Side-chain replacements in a minibinder against the toxin HicA

The starting design was an 85-residue minibinder, modelled with its fourth and fifth helices lying against the toxin HicA.

Target sequence: MNRLPALNAKKLAGILKKLGFEPVRQRGSHIFFRHLDGRTTIVPFHAGESIDRSLVRQIIREIGSTPEEFSKYL

Starting binder sequence: EEGRLLTPEEERRARAAFRHLAEGAPGAARRKARRYARRPPRTPRDLFRVLASFQGEVSGELLFDALDKLGDPMIDAYLHWKKRQ

A model of the two together, with the target as the first chain:
Amino acid sequence: MNRLPALNAKKLAGILKKLGFEPVRQRGSHIFFRHLDGRTTIVPFHAGESIDRSLVRQIIREIGSTPEEFSKYL
Amino acid sequence: EEGRLLTPEEERRARAAFRHLAEGAPGAARRKARRYARRPPRTPRDLFRVLASFQGEVSGELLFDALDKLGDPMIDAYLHWKKRQ
């Protein structure tokens, strides 16, 4: 039941990779991730910043996961 | 802030984004994208709402490429808007 901790983009990307997503494109400060089944999401890579928890939750929803499942990879 | 009018440069980028969607989208999504390329939304809020409405109608890659036409600050604004939906 714990809430998601603050994540930086590197850690978030690592978790996405463990879930089968690969970085396929970078545009400026944004990296596009794609799963073989067609799911996609965008991760902002702004230097020195944690990703907003609400944005992490939105990404979790976009990839079809839950905070509980996602937190297993923290 | 999201209710302000788009600047002329933001409008030009929005038109480019919708033209890009129209070049890659199928059927009804292409016609929709062409309409917005001619008459883009006038505020960031409306722009983001319309762009998000293409989710599921076009590939994620096509939508990302269209968002890229807007430039980094507007992509950040879109993500900030989206997380509140």

On binder helix 4, Phe64 rested against HicA's Arg25, Phe32 and Ile42, while Glu61, Asp65 and Asp68 faced arginines on the target's strands. Helix 5 ran from the region around HicA's His30 to the target helix bearing Ser54, Leu55, Gln58 and Glu62. All structures, gains, losses and neutral results described here were computed, not measured.

1. The first candidate carried K83A in helix 5. Lys83 had touched HicA's Ser54 and Leu55 and formed a salt bridge with its Asp52. Predicted affinity was far higher, and this became the current lead. Ala83 sat against target Ser54 and Gln58, while binder Phe64, Asp65 and Asp72 gained contacts. A small side chain probably let the helices settle closer, outweighing the lost salt bridge.

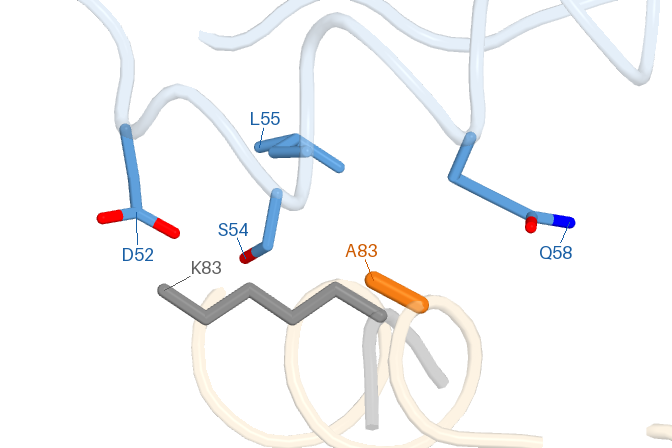
K83A, with the old side chain gray, the new one orange, and HicA's Asp52, Ser54, Leu55 and Gln58 blue. Each close-up shows one of several predicted models, with close polar atoms joined by dashes; some don't hold up in repeat predictions, and the text doesn't count them.

2. D65Q replaced a helix 4 aspartate that formed salt bridges with HicA's Arg25 and Arg27. The candidate was a poorer predicted binder and was set aside. Gln65 only grazed Arg25, suggesting that a neutral amide could not stand in for a negative charge beside these arginines.

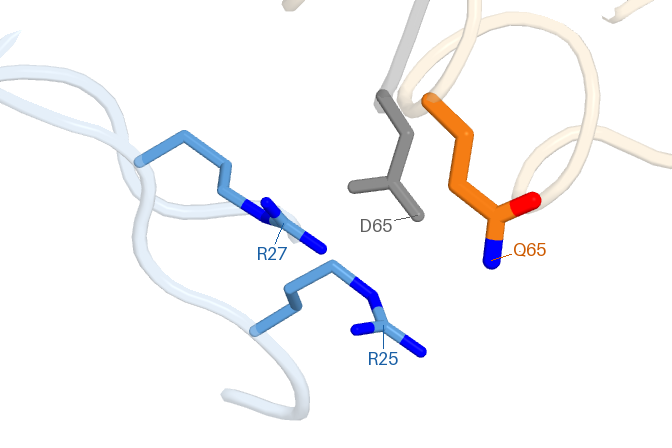
D65Q beside HicA's Arg25 and Arg27.

3. Binder Asp72, hydrogen-bonded to HicA's His30 and Ser29, including the serine's backbone, received the replacement D72Q. This came out far behind in the prediction, and Asp72 stayed. The binder could not be placed reliably, so no new contacts could be read. Possibly the longer side chain did not fit against the target loop.

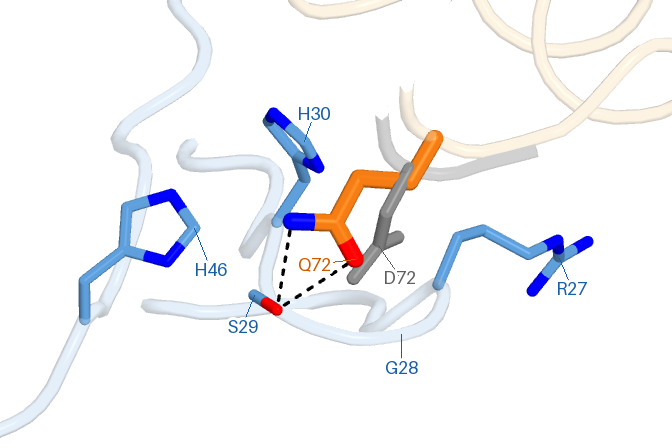
D72Q with HicA's Arg27, Gly28, Ser29, His30 and His46.

4. D68S altered a helix 4 aspartate that, in the current lead, touched HicA's Arg27 without the salt bridge seen at the start. The replacement was predicted to be advantageous and was carried forward with K83A. Ser68 touched the same arginine, so the contacts did not explain the gain. A smaller residue may simply have fitted more easily.

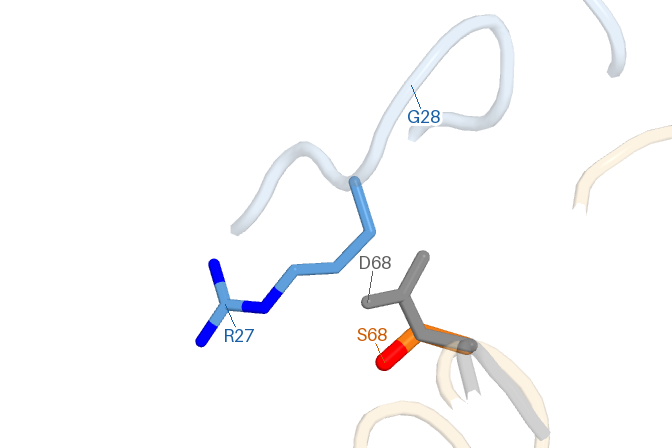
D68S near HicA's Arg27 and Gly28.

5. D65W put tryptophan in place of the aspartate paired with target Arg25 and Arg27. Predicted affinity was lower, leaving the current lead unchanged. Trp65 lay against Arg25, and binder Glu61 gained a salt bridge to that arginine. Apparently neither made up for the charge pairing that Asp65 had supplied.

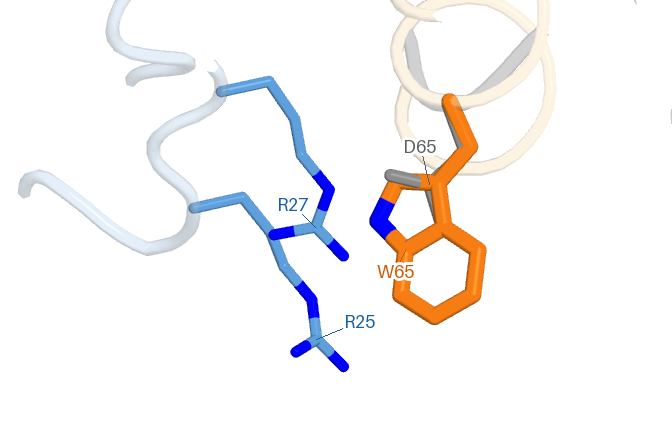
D65W with HicA's Arg25 and Arg27.

6. D65A trimmed the same arginine-bridging side chain to a methyl group. The candidate came out behind in the prediction and was dropped. Ala65 made no lasting contact with the target, and binder Phe64 lost touch with HicA's Gln26. With amide, aromatic and small replacements all falling short, the carboxylate was the likely requirement.

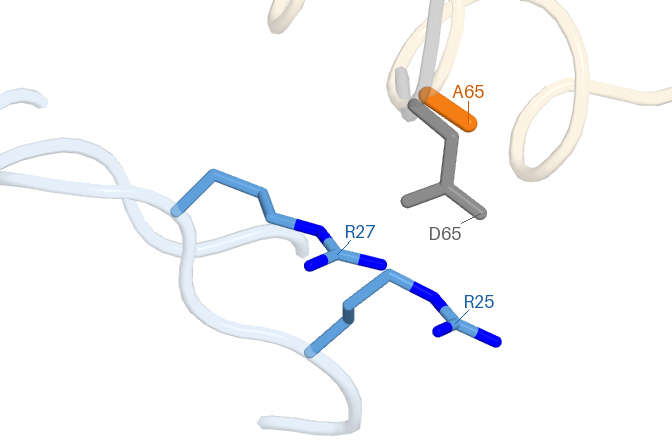
D65A next to HicA's Arg25 and Arg27.

7. In helix 5, L79W enlarged a leucine that rested on HicA's hydrophobic Ile42 and Leu55. It was predicted to be highly damaging and was not kept. Trp79 still met Ile42 but traded Leu55 for target Glu62. Binder His80 and Ala83 also parted from target Asp52 and Gln58, respectively, suggesting that the bulky ring pushed this end of the helix away.

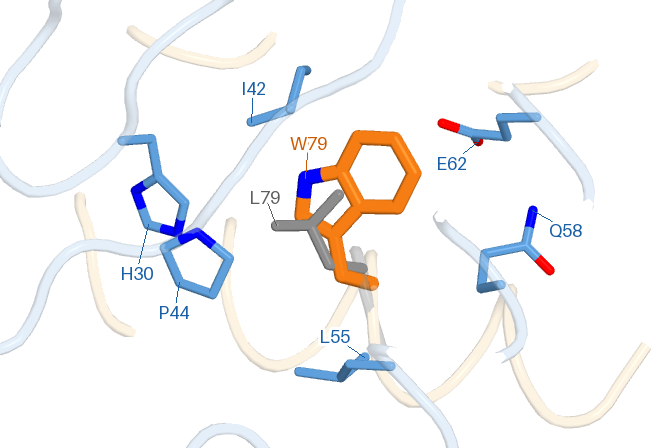
L79W among HicA's His30, Ile42, Pro44, Leu55, Gln58 and Glu62.

8. L79V shortened that leucine over target Ile42 and Leu55. The result was a poorer predicted binder, so Leu79 remained. Val79 kept both partners, but packing shifted between binder Asp72 and Asp76 and the target histidines. Valine probably filled the space less well, and its branching near the backbone is less suited to a helix.

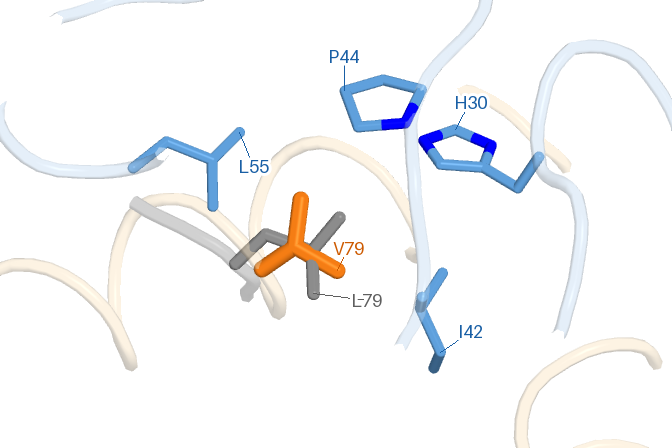
L79V with HicA's His30, Ile42, Pro44 and Leu55.

9. The next candidate, A83N, changed the alanine lying against HicA's Ser54 and Gln58. Its predicted affinity was much lower, and alanine was retained. Asn83 kept both contacts and even added a hydrogen bond to Ser54, so the contacts alone did not account for the drop. Together with the lysine result, this suggested little room for a larger, polar side chain.

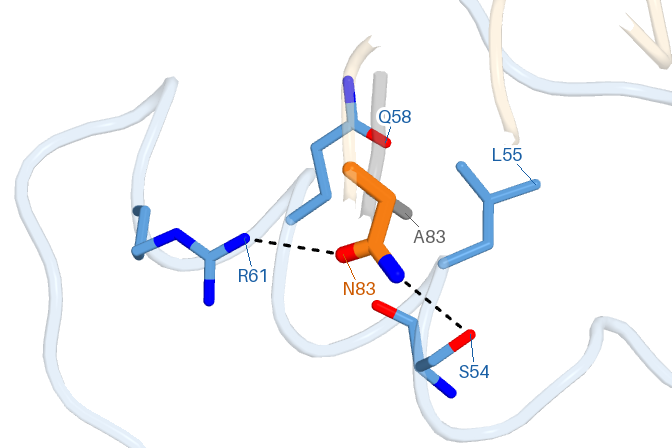
A83N facing HicA's Ser54, Leu55, Gln58 and Arg61.

10. D76H exchanged the helix 5 aspartate that hydrogen-bonded to HicA's His30 and His46. The prediction put it behind the current lead. His76 made neither bond and only brushed His30, while binder Asp72 lost its packing against that residue. A compact carboxylate seemed better suited to accepting hydrogen bonds from both histidines.

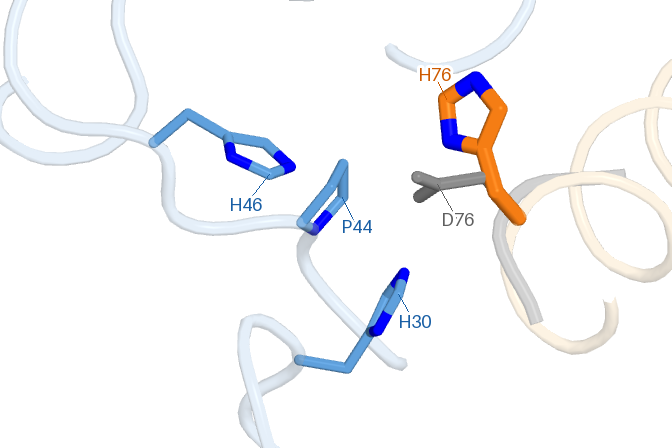
D76H near HicA's His30, Pro44 and His46.

11. F64M replaced the helix 4 ring that spanned target Arg25, Gln26, Arg27, His30, Ile31, Phe32 and Ile42. This was a far poorer predicted binder and was discarded. Met64 reached only target Phe32 and Thr40, and binder Glu61, Asp65 and Asp76 also lost contacts. A flexible chain probably could not cover the strands as the flat ring had.

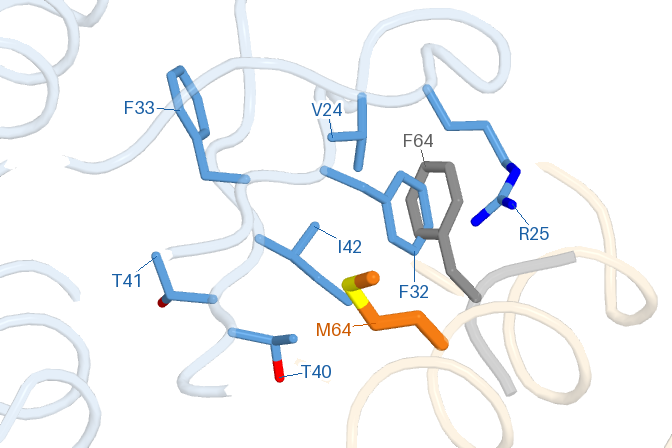
F64M with HicA residues including Arg25, Phe32, Thr40 and Ile42.

12. D72G removed the side chain that lay along HicA's Gly28 and hydrogen-bonded to its Ser29 and His30. The replacement was predicted to be tolerated, with essentially no change, and the current lead stood. Gly72 had only a glancing contact with His30. The aspartate's bonds therefore seemed to add little net benefit, making size the likelier problem with glutamine.

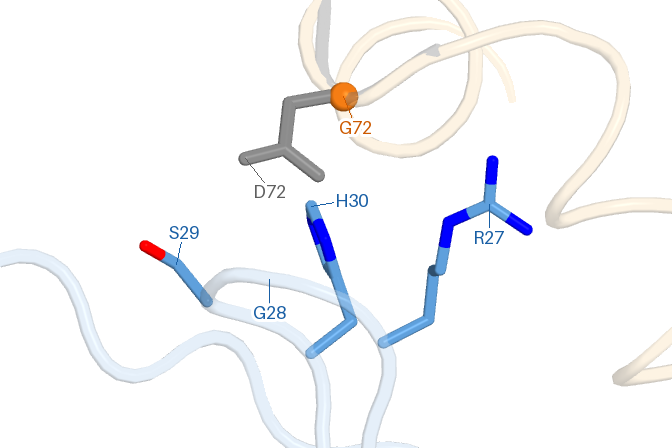
D72G beside HicA's Arg27, Gly28, Ser29 and His30.

13. K82E reversed the charge of a helix 5 lysine that formed a salt bridge with HicA's Glu62. Predicted affinity was lower, and the lysine stayed. Glu82 sat close to Glu62, so an attraction had presumably become a repulsion.

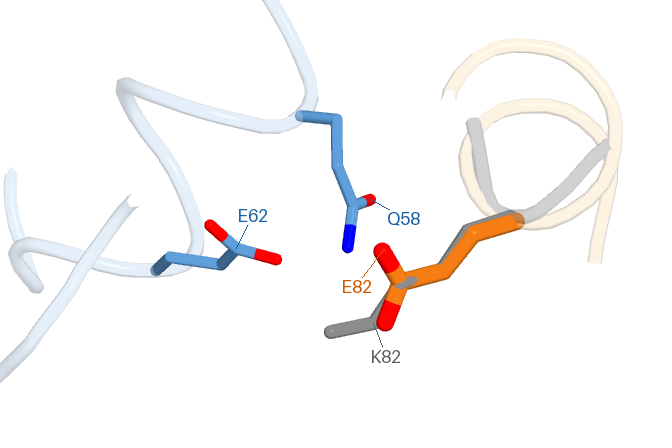
K82E opposite HicA's Gln58 and Glu62.

14. S68Q lengthened the serine touching target Arg27. The candidate trailed the current lead in the prediction. Gln68 still met Arg27, but binder Phe64 lost contact with HicA's Gln26. Since serine had also outranked aspartate, extra bulk here may have disturbed the seating of helix 4.

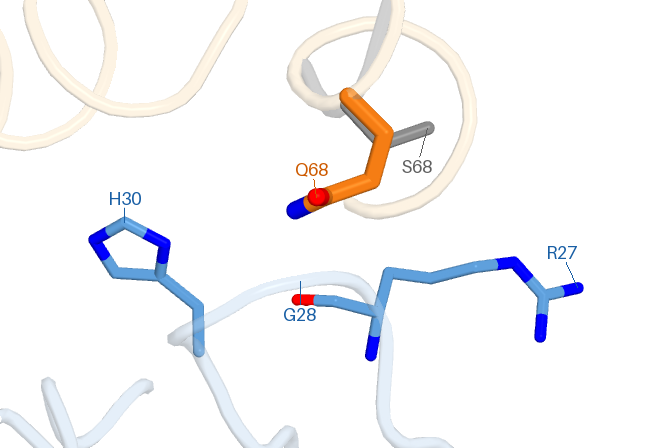
S68Q with HicA's Arg27, Gly28 and His30.

15. A25S added a hydroxyl to a binder loop residue that had no persistent contact with HicA. Predicted affinity was about the same, and the replacement was not adopted. Ser25 likewise found no partner, which probably explained the neutral result, although binder Asp76 lost its packing against target His46.

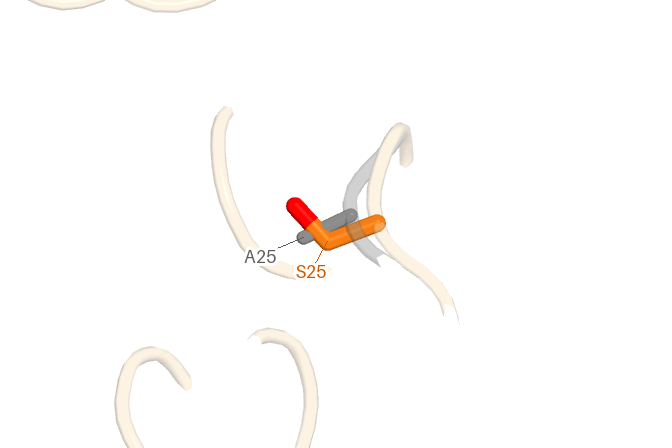
A25S, with no HicA residue near enough to be drawn.

16. F64D placed an acid where the phenylalanine had covered HicA's strands, including Arg25, Phe32 and Ile42. It was predicted to be severely damaging and was rejected. Asp64 touched Phe32 and hydrogen-bonded to target Thr40, while binder Glu61 and Asp65 lost packing against Arg25. As with methionine, losing the broad aromatic surface was the likely cause.

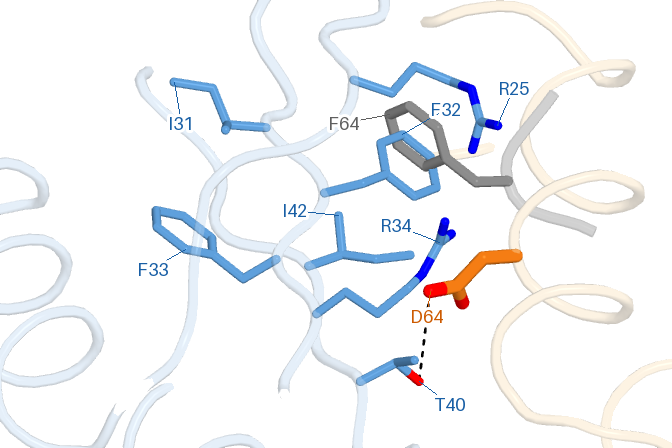
F64D with HicA residues including Arg25, Phe32, Arg34, Thr40 and Ile42.

The best design overall was candidate 4, which combined K83A and D68S. It was a far better predicted binder than the starting design, and its interface was modelled with confidence.

Final binder sequence: EEGRLLTPEEERRARAAFRHLAEGAPGAARRKARRYARRPPRTPRDLFRVLASFQGEVSGELLFDALSKLGDPMIDAYLHWKARQ

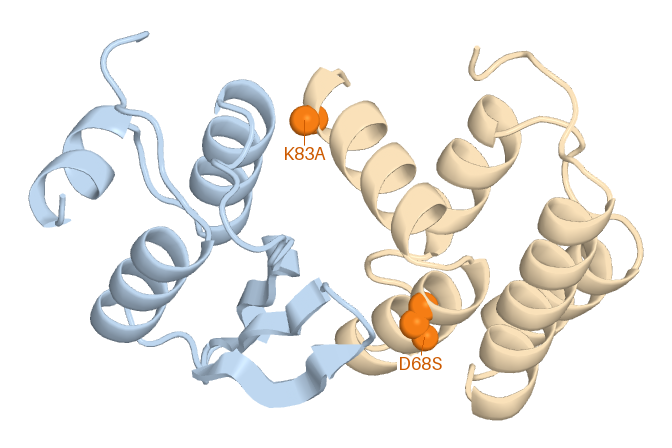
The final complex, with HicA pale blue, the binder pale orange, and the side chains changed by K83A and D68S as orange spheres.

Against HicA, the predictions favored a binder with an aromatic ring at position 64 spread over the target's strands, and a leucine at 79 fitted to target Ile42 and Leu55. Around these, they favored binder Asp65 pairing with target Arg25 and Arg27, binder Asp76 bonding to target His30 and His46, and a positive charge at 82 opposite target Glu62. Small residues did best at binder positions 68 and 83, serine and alanine respectively, while 72 accepted either aspartate or glycine.

The predictions argued against removing the ring at 64, giving up the acids at 65 or 76, enlarging or shortening Leu79, placing an acid at 82, and adding bulk at 68, 72 or 83. At those last positions, fit appeared to matter more than an extra hydrogen bond or salt bridge.